# Editing a minibinder against a CZB domain-containing protein

The target comes from a CZB domain-containing protein of Campylobacterales: MRNSQRISEITSNITHEIGIGNGKLDHILLKLLGYNAFINGDTPTIGDEHSCVFGKWFDENKEQIKNAPNVISSVSTHHANVHNSIKEAIGLWKEKNYDKAVETMKSVEHSSEKGFEELYSAFVSTHQ

The starting binder has 89 residues: SKEELKRALLKAKNKFINKIFEEFFEEEDKIFNEIEKLAKAKKEDDDDDEDDALFDLKKLLKKLTKILDKNVKISREIEELLEELLKLQ

In silico complex, binder last:
């Protein structure tokens, strides 16, 4: 294997790891918006799953795992669920349904973690 | 210089992936504890407990925001190192 091909493979793998890490940061930011809405009564704008940093990155990079359509579908579902669950939790809190709002916020982490695990595995399998 | 960039890149990546997210999730557990206290205080109409939970919660959110800022800076450092390394190909 030539050195330029090896460097390209290393940077591609790290680029995918960082894309997923940035997705985790994006979900952390969304959770912080939710926590602040609980505290301040604010109604922050929670965009759809395609408008955030991770959504744009995923839309640009999912072609690289097109041979794993079940992973693409599962990641899309989990990512949409993160956005929708935070919107729902804010709404529930404003309706004074505090216990359900907290329960909904707690569920965001499970959806986020599962989506990122599947995505990482798909990129590693395709590019090894 | 190329080898230095590779070492800096791997160091920053490991810090981003392995260390900084652990710090965030540890503090998030505390956030949920305080949110549950806030919810209870609101249900019981307990103004003193509500004020206590809000004070603690605002303090924790400021700390989480600082952790987020550290992660964003590391992510930007990684992107810059990747760009520099690709220019050397």
């Amino acid at each position: 294997m030539r050195n330029s091909q090896r460097i390209s493979e290393i940077t591609s793998n790290i680029t995918h790891e960082i894309g997923i890490g940035n997705g985790k940061l994006d979900h952390i930011l969304l959770k912080l918006l939710g926590y602040n809405a609980f505290i301040n009564g604010d109604t922050p704008t929670i965009g759809d799953e395609h408008s955030c940093v991770f959504g744009k990155w995923f839309d640009e990079n999912k072609e690289q795992i097109k041979n794993a359509p079940n992973v693409i579908s599962s990641v899309s579902t989990h990512h949409a669920n993160v956005h929708n669950s935070i919107k729902e939790a804010i709404g529930l809190w404003k309706e004074k349904n505090y216990d359900k709002a907290v329960e909904t916020m707690k569920s965001v982490e499970h959806s986020s973690e599962k989506g990122f695990e599947e995505l990482y595995s798909a990129f590693v399998s395709t590019h090894q | 210089s190329k080898e230095e960039l590779k070492r800096a890149l791997l160091k920053a990546k490991n810090k981003f992936i392995n260390k900084i997210f652990e710090e965030f999730f540890e503090e998030e557990d505390k956030i949920f504890n305080e949110i549950e206290k806030l919810a209870k205080a609101k249900k019981e109409d307990d103004d003193d407990d509500e004020d206590d939970a809000l004070f603690d919660l605002k303090k924790l959110l400021k700390k989480l925001t600082k952790i987020l800022d550290k992660n964003v800076k590391i992510s930007r450092e990684i992107e810059e190192l990747l760009e520099e390394l690709l220019k050397l190909q």

Two binder helices lie along a helical site on the target. A largely hydrophobic strip runs from target Ile7, Ile14 and Ile18 through Leu25, Ile28 and Leu32 to Tyr35, Ile39 and Trp93. Beside it, target Glu17, Lys31, Asp99 and Lys106 form salt bridges with the binder.

All structures here are computed models, and the outcomes are predictions drawn from them, not measurements. Each trial edits the reference, meaning the best binder so far.

## 1. Ile17Gly and Lys43Gly

Binder Ile17 grazes target Glu17, while Lys43 rests on target Tyr98 and pairs with Asp99. The variant scores level with the reference, which stays. Neither glycine holds a steady contact, suggesting that this salt bridge is dispensable.

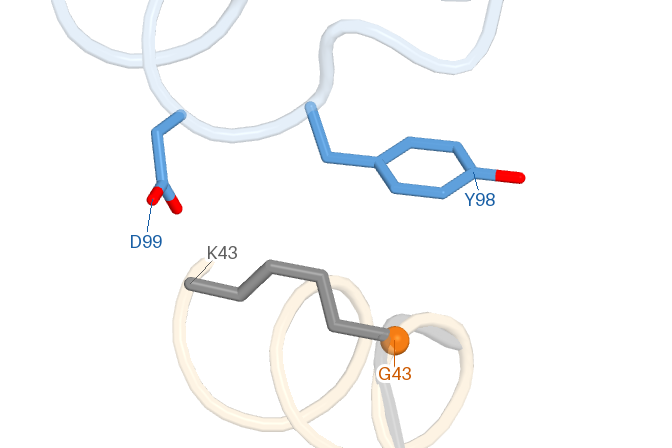
Lys43Gly near target Tyr98 and Asp99, with the old side chain gray, the new orange and target residues blue. Each close-up shows one of several predicted models, with close polar atoms joined by dashes; only those that persist from model to model count as bonds in the text.

## 2. Glu36Lys and Lys42Arg

Binder Glu36 forms a salt bridge with target Lys106, and Lys42 lies against target Trp93 and Tyr98. Predicted affinity falls, and both edits are dropped. Lys36 has no steady partner, and Arg42 keeps only Tyr98. Reversing the charge beside a target lysine probably hurts, though the lost tryptophan contact may contribute.

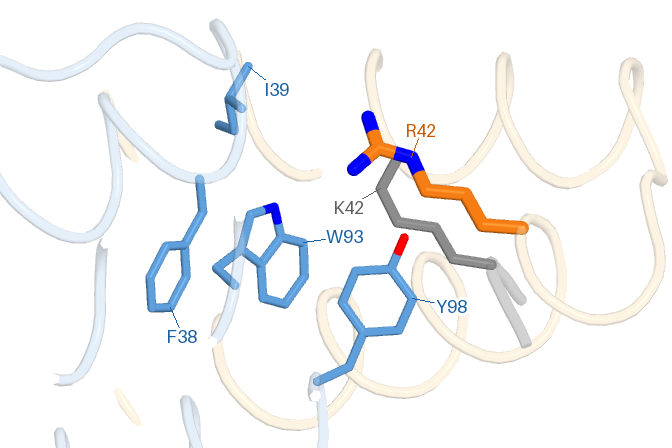
Lys42Arg beside target Trp93 and Tyr98.

## 3. Glu36Asp and Leu57Glu

One edit shortens the partner of target Lys106; the other replaces a leucine touching target Ile39. The calculation strongly disfavors the pair and yields no reliable binding arrangement. A charge against isoleucine could be costly, as could aspartate's shorter reach.

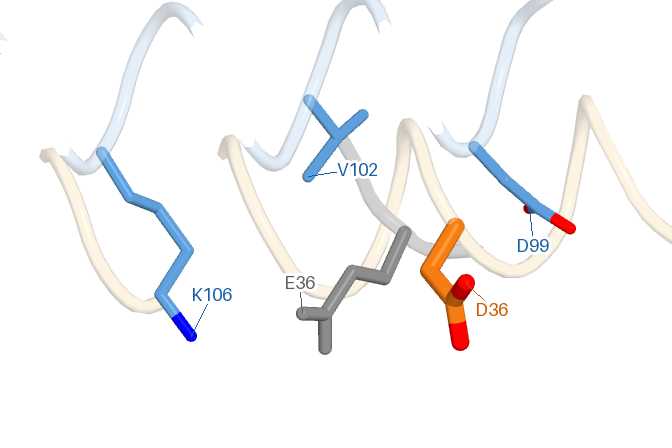
Glu36Asp with target Asp99, Val102 and Lys106.

## 4. Leu61Met and Ser75Thr

Binder Leu61 contacts target Tyr35, Asn36 and Ile39, and Ser75 hydrogen-bonds to target Asn22. Predicted affinity hardly moves, so the reference stands. Met61 meets target Leu32, Tyr35 and Ile39, apparently an adequate substitute. Target Asn22 loses its hydrogen bonds to binder positions 75 and 79 without evident cost.

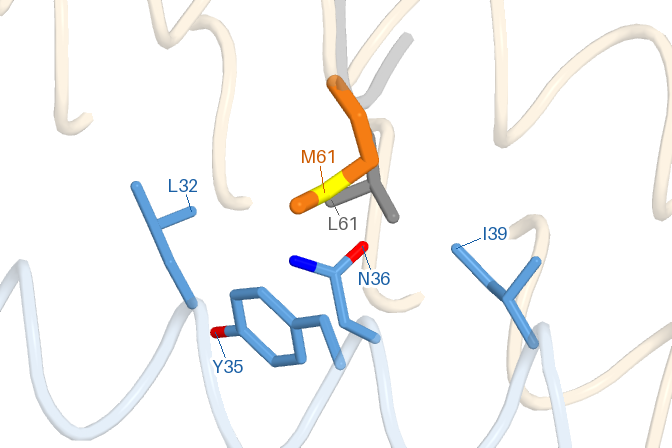
Leu61Met among target Leu32, Tyr35, Asn36 and Ile39.

## 5. Lys13Arg and Leu57Val

Binder Lys13 touches target Ile14 and pairs with Glu17; Leu57 sits against target Ile39. The result is a near tie, and neither edit is kept. Arginine preserves the salt bridge and valine still reaches Ile39, so conserved chemistry probably explains the tolerance.

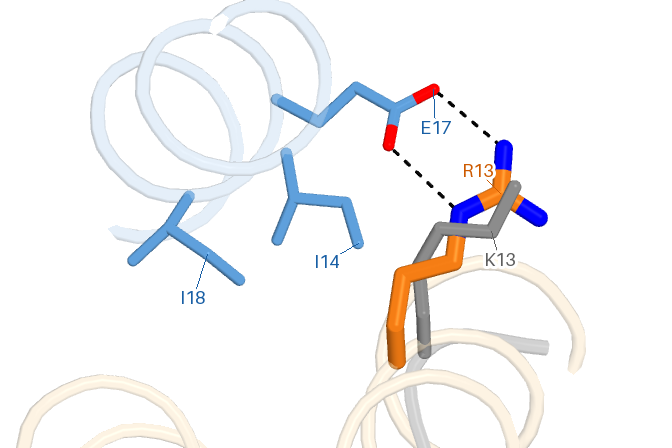
Lys13Arg near target Ile14 and Glu17.

## 6. Glu28Gln, Lys43Tyr and Ser75Pro

Binder Glu28 pairs with target Lys31 and hydrogen-bonds to Tyr35. Lys43 pairs with target Asp99, and Ser75 bonds to target Asn22. This variant scores far below the reference and cannot be placed confidently. Proline may disrupt the second helix, but two salt-bridging charges also disappear.

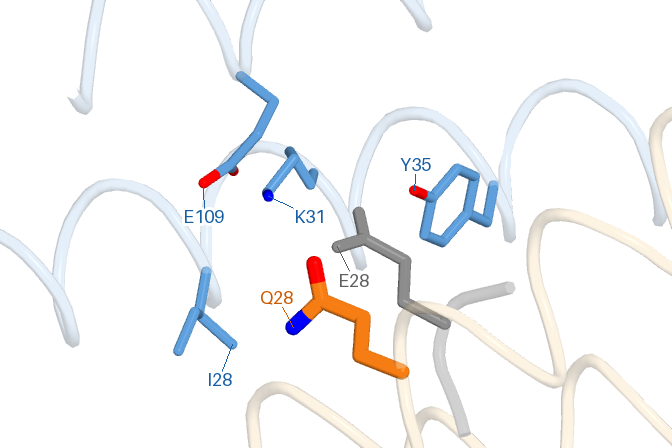
Glu28Gln, overlaid on the reference pose, near target Lys31, Tyr35 and Glu109.

## 7. Glu28Gln, Phe32Ile and Asn71Val

Besides the partner of target Lys31, this trial changes binder Phe32, which contacts target Tyr35, Met105 and Lys106, and Asn71, which touches target Leu25. The combination is disfavored. Gln28 trades its former contacts for a hydrogen bond to target Glu109, Ile32 loses Met105, and Val71 retains Leu25. The missing salt bridge is one plausible cause.

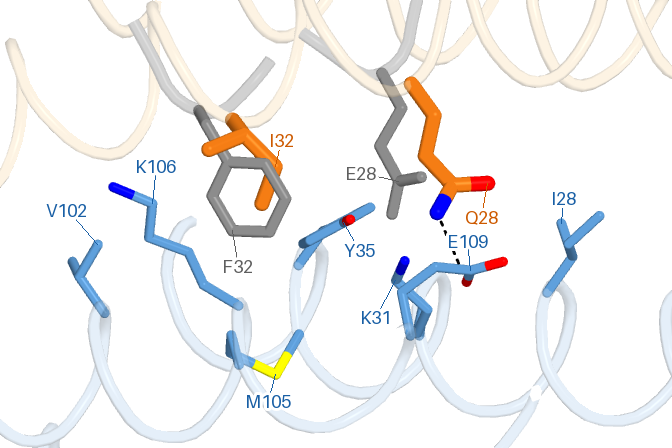
Glu28Gln and Phe32Ile with target Lys31, Tyr35, Met105, Lys106 and Glu109.

## 8. Phe24Ile, Asn71Val and Ile78Phe

The original residues touch target Ile28, Leu25 and Ile18, respectively. Predicted affinity falls sharply. Ile24 and Val71 keep their partners, but Phe78 finds no steady contact, and binder Phe16 also loses target Ile18. The larger ring may fit poorly, although no edit is isolated.

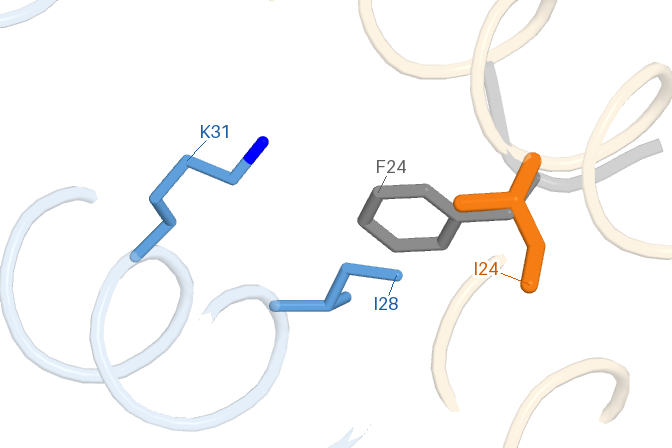
Phe24Ile beside target Ile28 and Lys31.

## 9. Leu9Tyr, Ile31Leu and Ser75Tyr

These positions contact target Ile14, Tyr35 and Asn22, respectively. The calculation shows no clear preference, leaving the reference in place. Tyr9 disengages, Leu31 holds its contact, and Tyr75 spreads over target Ile18, Gly21 and Leu25. Packing gains and losses may cancel.

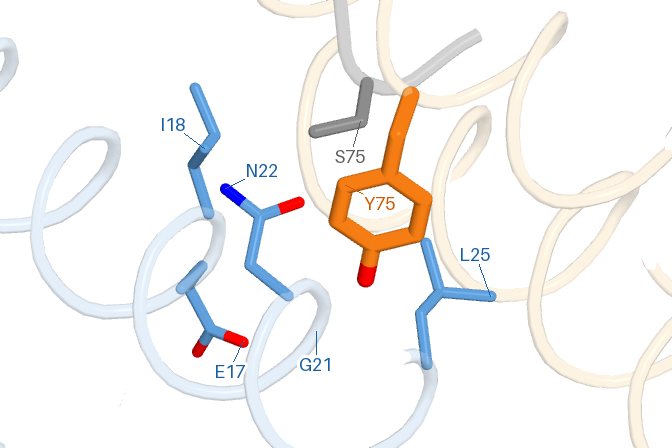
Ser75Tyr near target Ile18, Gly21, Asn22 and Leu25.

## 10. Lys13Arg, Phe25Asp and Leu61Ile

Binder Lys13 pairs with target Glu17, Phe25 brushes target Glu109, and Leu61 meets target Tyr35, Asn36 and Ile39. Predicted affinity rises, and all three edits enter the reference. Arg13 keeps the bridge, Asp25 remains peripheral, and Ile61 retains Tyr35 and Ile39. Binder Leu64 gains target Ile28, while binder Phe21 loses target Leu25 and Ile28. These contacts do not readily explain the gain.

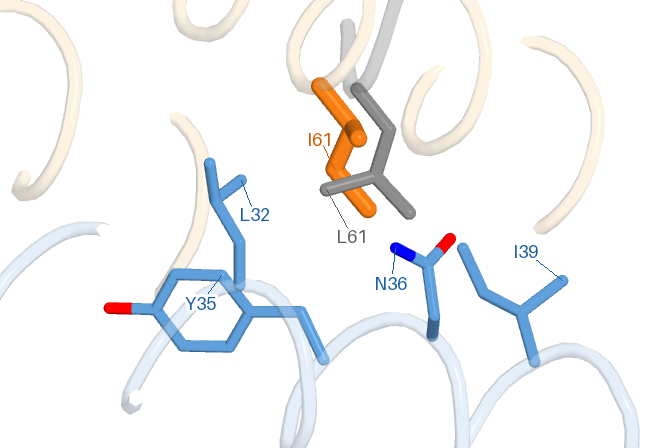
Leu61Ile among target Leu32, Tyr35, Asn36 and Ile39.

## 11. Phe32Met and Ile61His

Binder Phe32 lies against target Tyr35, Met105 and Lys106, and Ile61 against target Tyr35 and Ile39. The variant scores about the same and is set aside. Met32 loses Met105, while His61 keeps both partners and hydrogen-bonds to the backbone of target Leu32, perhaps compensating for its polarity.

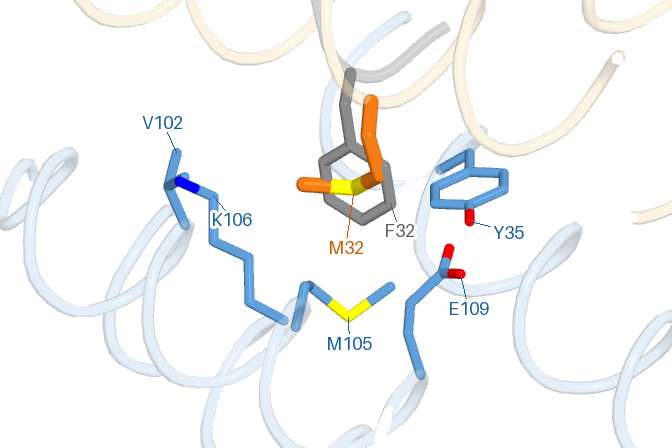
Phe32Met near target Tyr35, Met105 and Lys106.

## 12. Ile17Met and Lys42Leu

Binder Ile17 only skims target Glu17; Lys42 leans on target Trp93 and Tyr98. Predicted affinity holds steady, as does the reference. Met17 settles against Glu17, and Leu42 keeps both rings, suggesting that position 42 supplies a hydrocarbon surface and needs no charge.

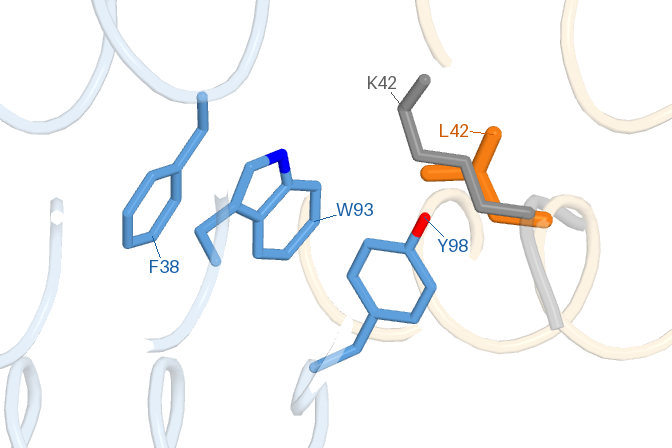
Lys42Leu beside target Phe38, Trp93 and Tyr98.

## 13. Phe32Leu and Ile61Met

Both outgoing residues touch target Tyr35, with Phe32 also reaching Met105 and Lys106, and Ile61 reaching Ile39. The pair is neither favored nor disfavored, and is not retained. Binder Leu32 contacts target Lys106 and Glu109, and Met61 adds target Leu32. Both positions seem to accept some reshaping.

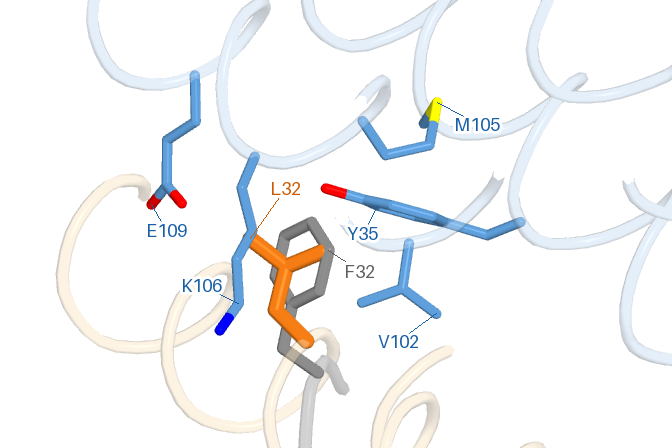
Phe32Leu near target Tyr35, Lys106 and Glu109.

## 14. Phe32Leu and Val72Arg

The ring against target Tyr35, Met105 and Lys106 is replaced again, along with a valine that scarcely reaches target Leu25. This variant scores above the reference and succeeds it. Binder Leu32 meets target Met105, Lys106 and Glu109, while Arg72 lies along target Leu25 and forms a salt bridge with Asp26. Since trial 13 includes Phe32Leu without a gain, arginine is the likelier contributor, though it is not tested alone.

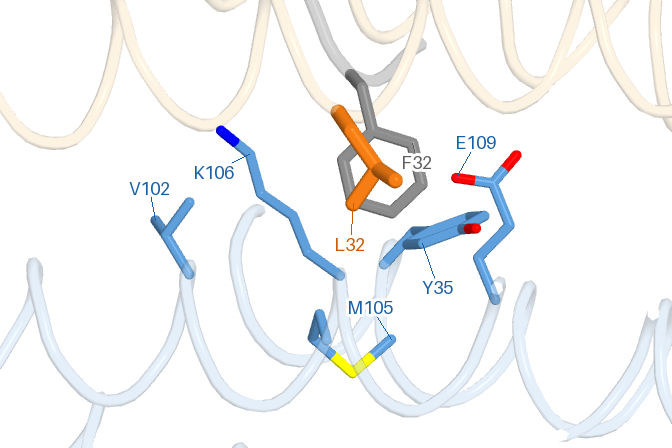
Phe32Leu with target Met105, Lys106 and Glu109.

## 15. Asn71Asp and Leu82Ile

Binder Asn71 touches target Leu25, and Leu82 nestles among target Thr11, Ile14 and Thr15. Predicted affinity falls steeply. The binder shifts: Asp71 loses contact, Ile82 merely grazes target Ile14 and Ile18, and Arg13 loses its bridge to target Glu17. A charge beside leucine, or isoleucine's branching near the backbone, could upset the fit.

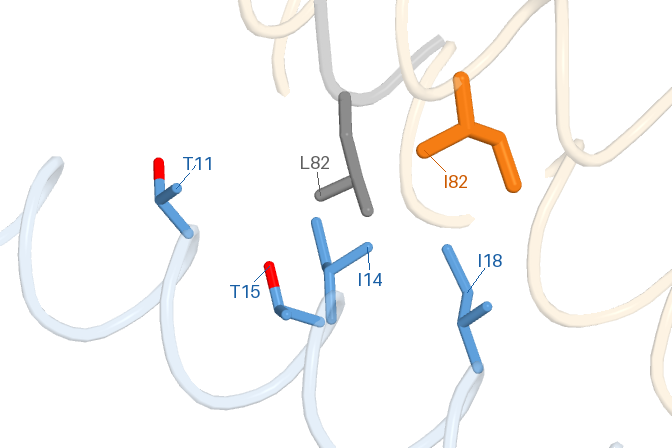
Leu82Ile among target Thr11, Ile14, Thr15 and Ile18.

## 16. Phe21Tyr, Glu28Asp and Arg72Tyr

In the reference, binder Phe21 contacts target Phe116, Glu117 and Tyr120, while Glu28 and Arg72 pair with target Lys31 and Asp26. The calculation disfavors these edits. Tyr21 exchanges its partners for target Lys24, Asp28 keeps its bridge, and Tyr72 offers hydrogen bonds in place of a charge pair. Lost aromatic packing or the lost Asp26 bridge could be responsible.

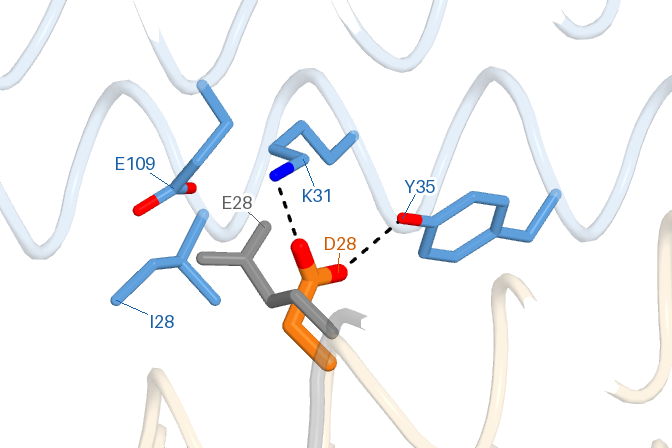
Glu28Asp near target Lys31, Tyr35 and Glu109.

## What this target wants from a binder

The best design comes from trial 14 and scores far above the start. It carries Lys13Arg, Phe25Asp, Phe32Leu, Leu61Ile and Val72Arg: SKEELKRALLKARNKFINKIFEEFDEEEDKILNEIEKLAKAKKEDDDDDEDDALFDLKKLIKKLTKILDKNRKISREIEELLEELLKLQ

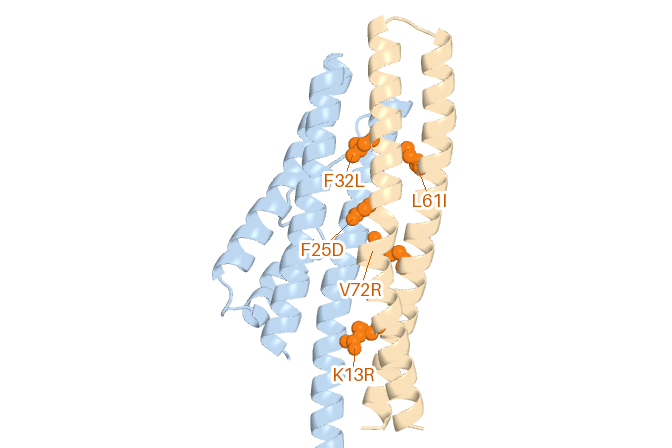
The final complex, with the target pale blue, the binder pale orange and changed side chains as orange spheres.

The predictions favor a long hydrophobic face. Binder Phe16, Phe24, Ile35, Leu57, Ile78 and Leu82 cover the target's strip, and Phe21 reaches target Phe116 and Tyr120. Binder positions 32 and 61 accept several mostly nonpolar side chains, and position 42 accepts lysine or leucine.

Along the edges, they favor complementary charges: positive residues at binder positions 13 and 72 for target Glu17 and Asp26, and glutamates at 28 and 36 for target Lys31 and Lys106.

Disfavored variants include those with acids at binder positions 57 or 71, lysine at 36, glutamine at 28, proline at 75, phenylalanine at 78 or isoleucine at 82. Each comes with other edits, so these are choices to treat cautiously, with their individual costs unknown.